User: The target is a cupin domain protein from Hungatella.

Target sequence: MIGMMLGQIERGQSSPTINTLWKIATGLKIPLSLLLEEQSSEYTIAAAEEQNVILEDNGRMKAYPIFAYDPIRSVESFYITFEPDCKHTSDKHNDGVEEQVFVLHGSLQLVLNGKTIIVTENQAIRFHADIPHEYNNPFADSCTVYDMIFYSKNEK

Starting minibinder: MEEVLRRVARLLSKASREQLMAVARLLAELFGEDGERMLRRVRRAGNNHRKARIISEFVYRALN

Structure prediction before any mutation:
């Protein structure tokens, strides 16, 4: 199967799908067969890893990717810590993006289109993230949240 | 096909900046103007996480 696909690519006879996967494999420096292997699992465990951290507000905000962007479900998730005095203005997401934030520890001040909302420990907020918003921690304790970002399929 | 697209997204999320740029350039060569727009977005993205998501979105749209 794979040998036949490689021959098709060399002769310019492969489908647009195979050509695309070939370019990806080439850029990643992996064999195409690693992309084509069928593997499935009923579950995946993930953790916040320091080597993956995204830093904002001079390190007062640390966003750790948990489940990477899934192009089928159009979702990704982060574990985020906000130190005291953290202020972070989010870039406007494309139309139709929604965020759901669950506060695991402390309290989060969300400023949504100029309105201040306080979300406390064990509460969650669901909001339209395609409007201006800020994530702040003006409180004395650190704040930790789990943040899920839902993308629109008509996003361009 | 969904498993392949998810695997691509996972591999891109762990890829180095050099690998991400290589993938984006090769896809841009294949997809013309749409690929060039994706490449410009990848170049402007401030971190590898954003670069990976942009490429993953592009691949999903291109194959569906």
């Amino acid at each position: 199967m794979i040998g036949m696909m490689l021959g098709q690519i060399e002769r310019g006879q492969s489908s647009p799908t195979i050509n695309t996967l070939w370019k990806i494999a080439t850029g990643l420096k992996i064999p195409l067969s690693l992309l084509l292997e069928e593997q499935s699992s009923e579950y995946t465990i993930a953790a916040a890893e320091e080597q993956n951290v995204i830093l904002e507000d001079n390190g007062r905000m640390k966003a750790y990717p948990i489940f990477a962007y899934d192009p089928i479900r159009s979702v990704e998730s982060f574990y985020i810590t906000f130190e005291p005095d953290c202020k972070h203005t989010s870039d406007k997401h494309n139309d139709g993006v929604e965020e759901q934030v669950f506060v695991l520890h402390g309290s989060l001040q969300l400023v949504l289109n100029g309105k201040t909302i306080i979300v406390t420990e064990n509460q969650a907020i669901r909001f339209h993230a395609d409007i201006p918003h800020e994530y702040n921690n003006p409180f004395a304790d650190s704040c930790t949240v789990y943040d899920m970002i839902f993308y629109s399929k008509n996003e361009k | 096909m969904e498993e392949v697209l998810r695997r691509v997204a996972r591999l891109l999320s762990k890829a180095s900046r050099e690998q991400l740029m290589a993938v984006a350039r090769l896809l841009a060569e294949l997809f013309g103007e749409d690929g060039e727009r994706m490449l410009r977005r990848v170049r402007r993205a401030g971190n590898n996480h954003r670069k990976a998501r942009i490429i993953s979105e592009f691949v999903y749209r291109a194959l569906n």

All structures and binding outcomes here are computed predictions, not laboratory measurements.

The first variant is Glu2Leu/Val4Ile/His49Gln. Binder Glu2 touches target Ile72, Val4 touches target Leu21, and His49 meets target Ile54 and Phe78 while hydrogen-bonding to Glu76. What happens?

Model: Predicted affinity is essentially unchanged, so the starting design remains the baseline. Leu2 and Ile4 keep the same partners. Gln49 retains target Ile54 and gains Pro65, but loses Phe78 and the hydrogen bond.

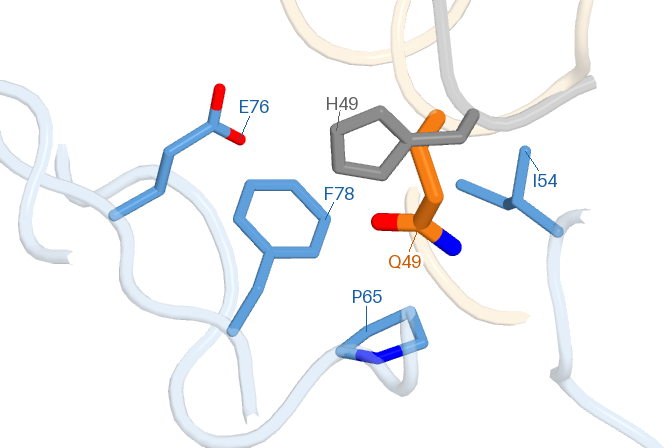
His49Gln near target Ile54, Pro65, Glu76 and Phe78, with the old side chain gray, the new orange and target residues blue. The close-ups each come from a single predicted structure, whose polar contacts are dashed; the text follows the consensus of the predictions, so the two can differ.

User: What about Arg6Asp/Leu11Ala/Leu27Phe? Arg6 salt-bridges to target Asp70, Leu11 grazes target Leu28, Ile30 and Leu35, and Leu27 rests against target Ile24.

Model: Predicted affinity falls sharply, and no reliable binding arrangement emerges. Repulsion from target Asp70, lost packing or crowding by phenylalanine could each contribute.

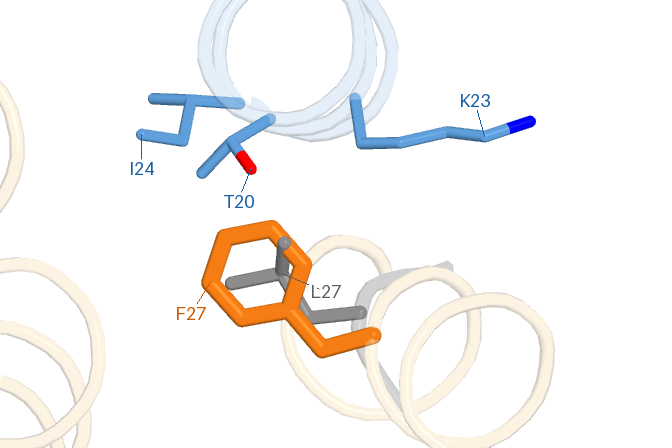
Leu27Phe beside target Thr20, Lys23 and Ile24.

User: And Val8Arg/Arg61Tyr? Val8 contacts target Ile24, and Arg61 hydrogen-bonds to the backbone of target Glu155.

Model: Predicted affinity is far lower, with the binder's placement uncertain. A long, charged arginine probably suits the hydrophobic patch poorly, though Tyr61 may contribute.

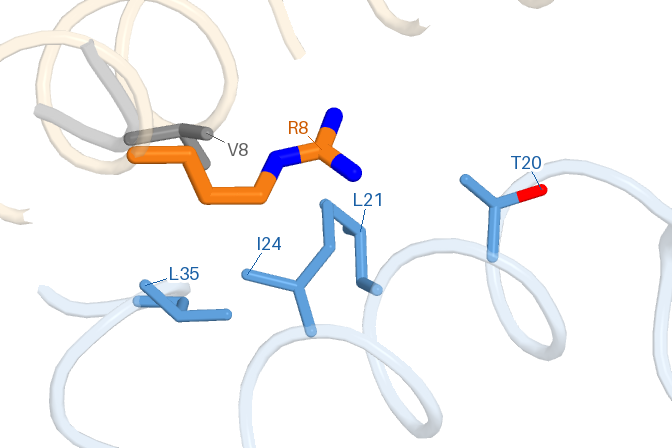
Val8Arg, overlaid on the earlier design's pose, with target Thr20, Leu21, Ile24 and Leu35.

User: How does Arg61Glu fare alone, replacing that same backbone partner of target Glu155?

Model: Predicted affinity holds steady, as does the baseline. Glu61 touches target Lys156 instead, suggesting that the hydrogen bond is dispensable.

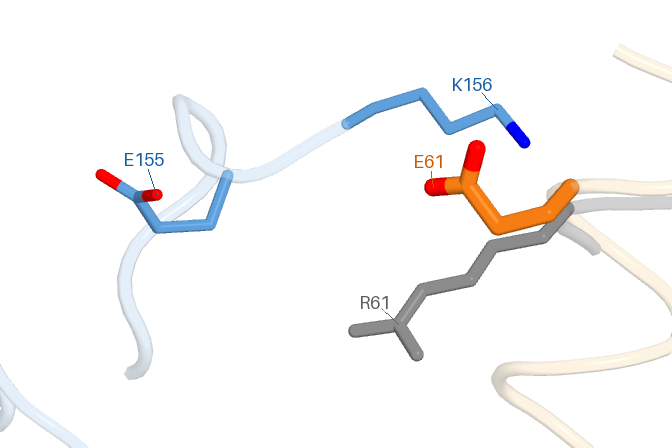
Arg61Glu near target Glu155 and Lys156.

User: Next is Val8Tyr/Leu26Lys. Val8 sits against target Ile24, and Leu26 against target Lys23 and Thr26.

Model: The pair is predicted to diminish binding. Both keep their partners and Lys26 adds target Gly27, but binder Leu27 loses target Ile24. Tyrosine may crowd its neighbor, or lysine may sit unfavorably beside target Lys23.

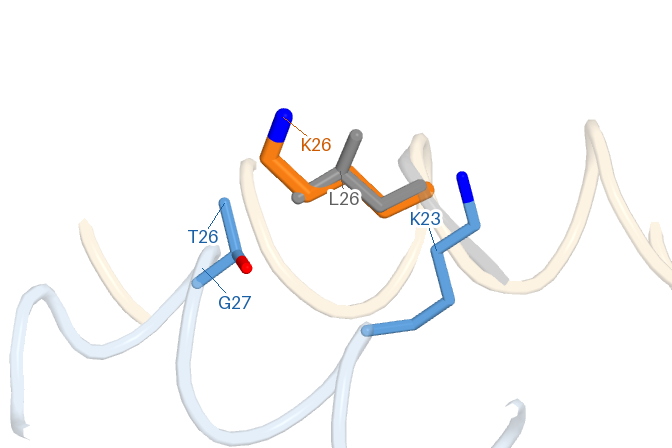
Leu26Lys with target Lys23, Thr26 and Gly27.

User: What about Ala9Val/Phe31Asn/Arg50Lys? Ala9 touches target Pro71, Phe31 covers target Thr20, and Arg50 salt-bridges to target Asp91.

Model: Predicted affinity falls. Val9 and Lys50 preserve those interactions, but Asn31 has no lasting partner. Binder Leu30 also loses target Thr20, and binder Arg6 stops packing against target Asp70. Uncovering Thr20 is one plausible cause.

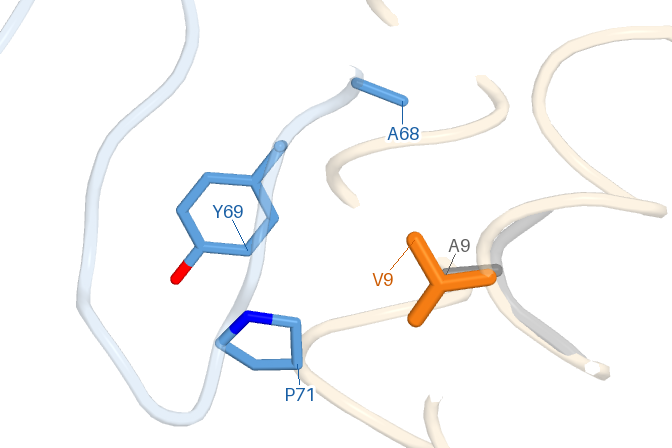
Ala9Val near target Ala68, Tyr69 and Pro71.

User: And Glu2Phe/Ala22Leu, where Glu2 meets target Ile72 and Ala22 meets target Gly27?

Model: Predicted affinity barely moves, leaving the baseline in place. The larger residues find no new partners, while binder Gln19 loses its packing with target Leu28 and binder Arg50 its salt bridge.

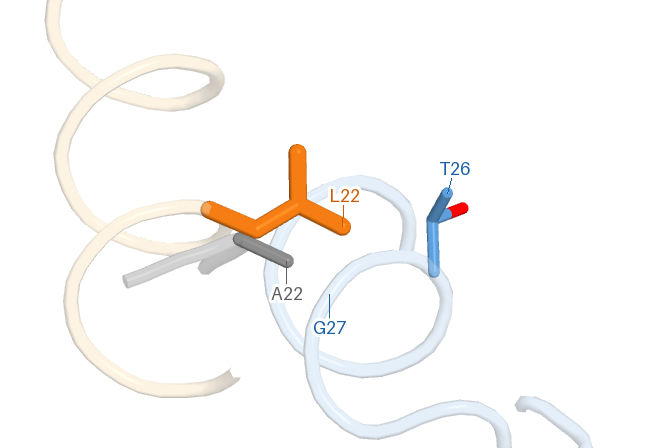
Ala22Leu beside target Thr26 and Gly27.

User: Next is Val4Ile/Glu57Gln. Val4 lies against target Leu21, and Glu57 against target Tyr69.

Model: Predicted affinity rises, and this becomes the baseline. The partners are unchanged, so contacts do not explain the gain. Isoleucine adds hydrophobic surface and glutamine removes a charge, but neither is tested alone.

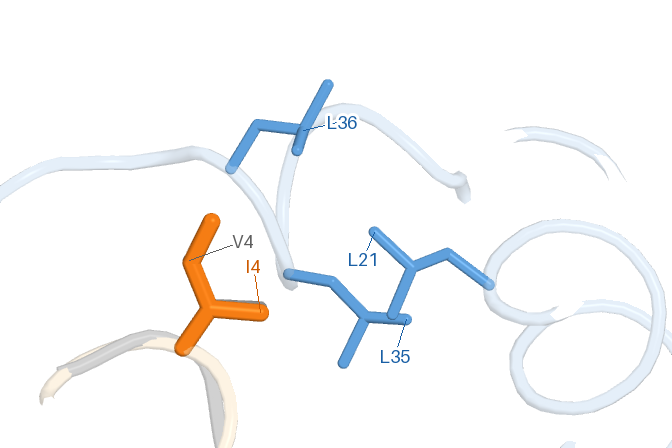
Val4Ile with target Leu21, Leu35 and Leu36.

User: What about His49Met/Gln57Gly? His49 contacts target Ile54, Phe78 and Glu76, hydrogen-bonding to the last, while Gln57 touches target Tyr69.

Model: Predicted affinity is lower. Met49 reaches only target Pro65, and Gly57 scarcely meets Tyr69. Methionine cannot donate that hydrogen bond, and glycine may also loosen the binder's fourth helix.

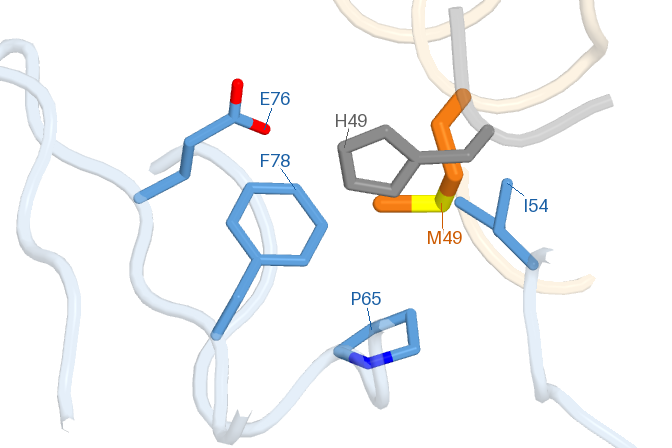
His49Met among target Ile54, Pro65, Glu76 and Phe78.

User: And Arg7Asn/Arg53Glu? Arg7 leans on target Leu35 and hydrogen-bonds to the backbone there and at Glu37. Arg53 contacts target Tyr69 and Tyr151, hydrogen-bonds to Tyr151 and salt-bridges to Glu76.

Model: This variant is predicted to diminish binding. The hydrogen bonds survive and binder Ile4 gains target Leu36, but packing by positions 7 and 53 thins and binder Arg50 loses its salt bridge. Glu53 now faces negatively charged target Glu76, a likely penalty.

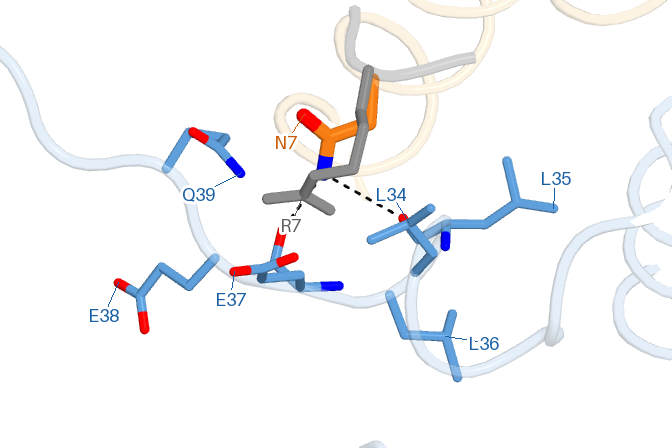
Arg7Asn alongside target Leu34 through Gln39.

User: What does Arg7Ala do alone, given arginine's contacts with target Leu35 and Glu37?

Model: It is predicted to boost binding and joins the baseline. Ala7 gives up the hydrogen bonds and touches target Glu38. Binder Val8 and Leu11 now pack against target Leu35, and binder His49 gains target Pro65. Removing the long side chain may let the first helix settle closer.

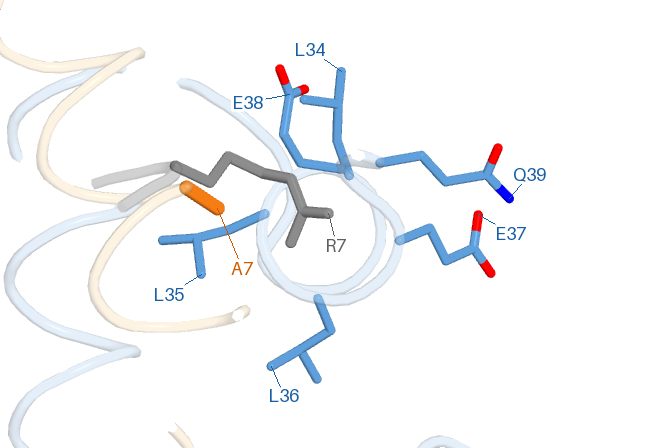
Arg7Ala alongside target Leu34 through Gln39.

User: And Glu3Ala? Glu3 has no persistent target partner.

Model: Predicted affinity stays level, and the baseline stands. Ala3 also lacks a partner, although binder Gln57 gains a hydrogen bond to target Glu155.

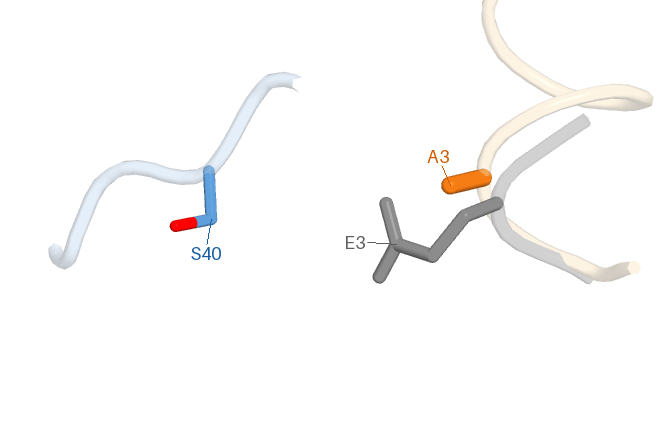
Glu3Ala near target Ser40.

User: Next is Leu27Arg, replacing the leucine against target Ile24.

Model: Predicted affinity falls steeply. Arg27 leaves Ile24 to touch and hydrogen-bond to target Thr20, which binder Phe31 loses. New contacts elsewhere, including a hydrogen bond from binder Arg10 to target Gln39, do not compensate. The likely cost is putting a charge into hydrophobic packing.

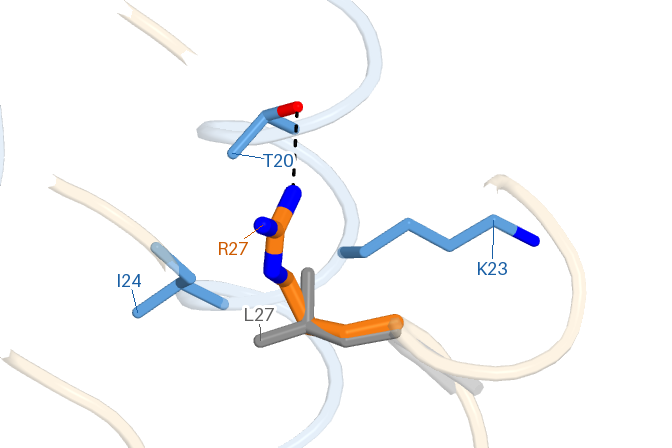
Leu27Arg with target Thr20, Lys23 and Ile24.

User: What about Arg61Ser? In this baseline, Arg61 only brushes target Asn154.

Model: There is little change in predicted affinity, so Arg61 stays. Ser61 touches target Lys156, and this position again appears tolerant.

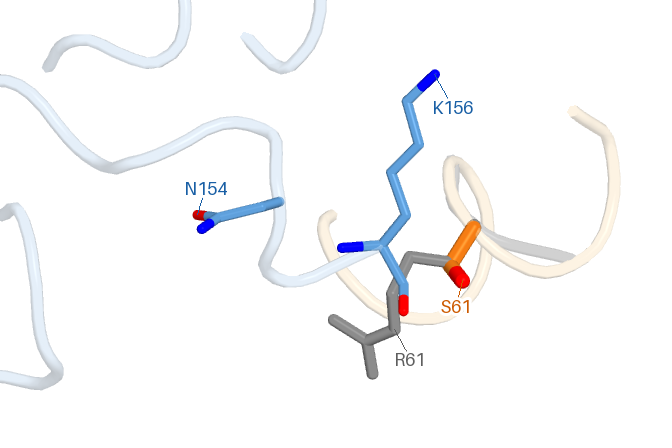
Arg61Ser near target Asn154 and Lys156.

User: And Arg37Ile/His49Asn/Arg61Glu? Arg37 has no regular target contact, and Arg61 skims target Asn154. His49 meets target Ile54, Pro65 and Phe78 and hydrogen-bonds to Glu76.

Model: Predicted affinity is higher, and all three mutations enter the baseline. Asn49 keeps Ile54, Phe78 and the hydrogen bond, while Ile37 and Glu61 make no sustained target contact. Compact asparagine may fit better, but the contacts do not reveal which mutation helps.

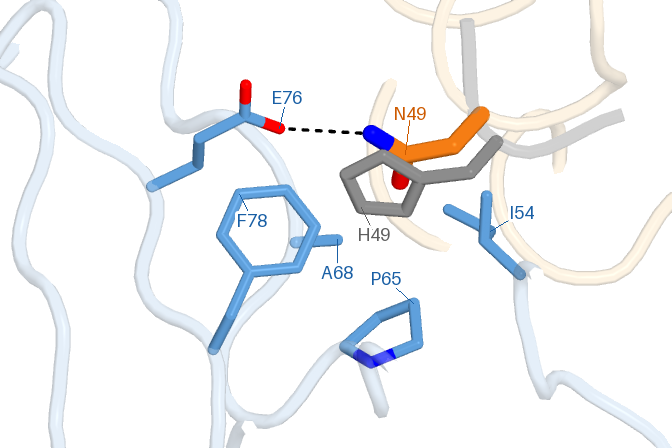
His49Asn among target Ile54, Pro65, Ala68, Glu76 and Phe78.

User: What about Arg10Glu/Asn49Ser? Arg10 hydrogen-bonds to target Gln39, and Asn49 to target Glu76 while touching Ile54 and Phe78.

Model: Predicted affinity falls. Glu10 loses its partner, and Ser49, probably too short, hardly reaches its three neighbors. Either loss could matter.

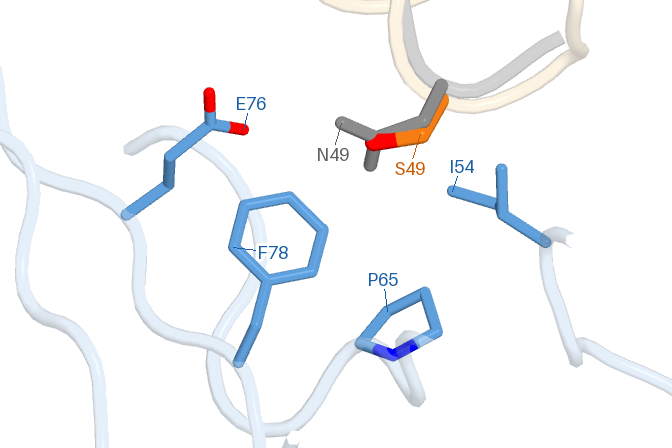
Asn49Ser with target Ile54, Pro65, Glu76 and Phe78.

User: Which design comes out best, and what does this target want?

Model: The best carries Val4Ile/Arg7Ala/Arg37Ile/His49Asn/Glu57Gln/Arg61Glu. Its predicted affinity is far higher than the starting design's, and its interface is modelled confidently.

Final sequence: MEEILRAVARLLSKASREQLMAVARLLAELFGEDGEIMLRRVRRAGNNNRKARIISQFVYEALN

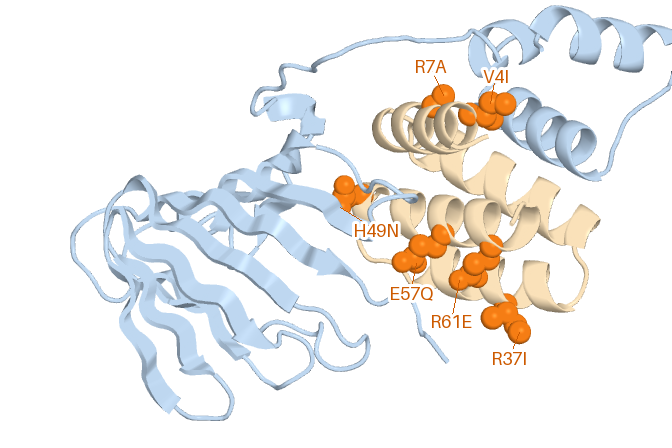
The final complex, with the target pale blue, the binder pale orange and side chains that differ from the start as orange spheres.

The predictions favor hydrophobic coverage of the target's helices: binder Ile4 on Leu21, Val8 and Leu11 on Leu35, Val8, Val23, Leu27 and Val59 on Ile24, and Leu30, Phe31 and Leu63 on Thr20. Small alanine is preferred to arginine at binder position 7. Binder Leu5, Ala9 and Tyr60 cover the target's Pro71 and Ile72 loop.

The favored designs also pair binder Arg6, Arg50 and Arg53 with target Asp70, Asp91 and Glu76, respectively. They place a compact hydrogen-bond donor, Asn49, by target Glu76, with Gln57 against target Tyr69 and Arg10 by target Gln39, though these roles are never tested singly. Binder positions 3 and 61 appear forgiving.

The clearest thing to avoid is arginine at binder position 27. Evidence from combined mutations also argues against bulky or charged residues at 8, acids at 6 and 53, and side chains too short to reach the target at 31, 49 and 57.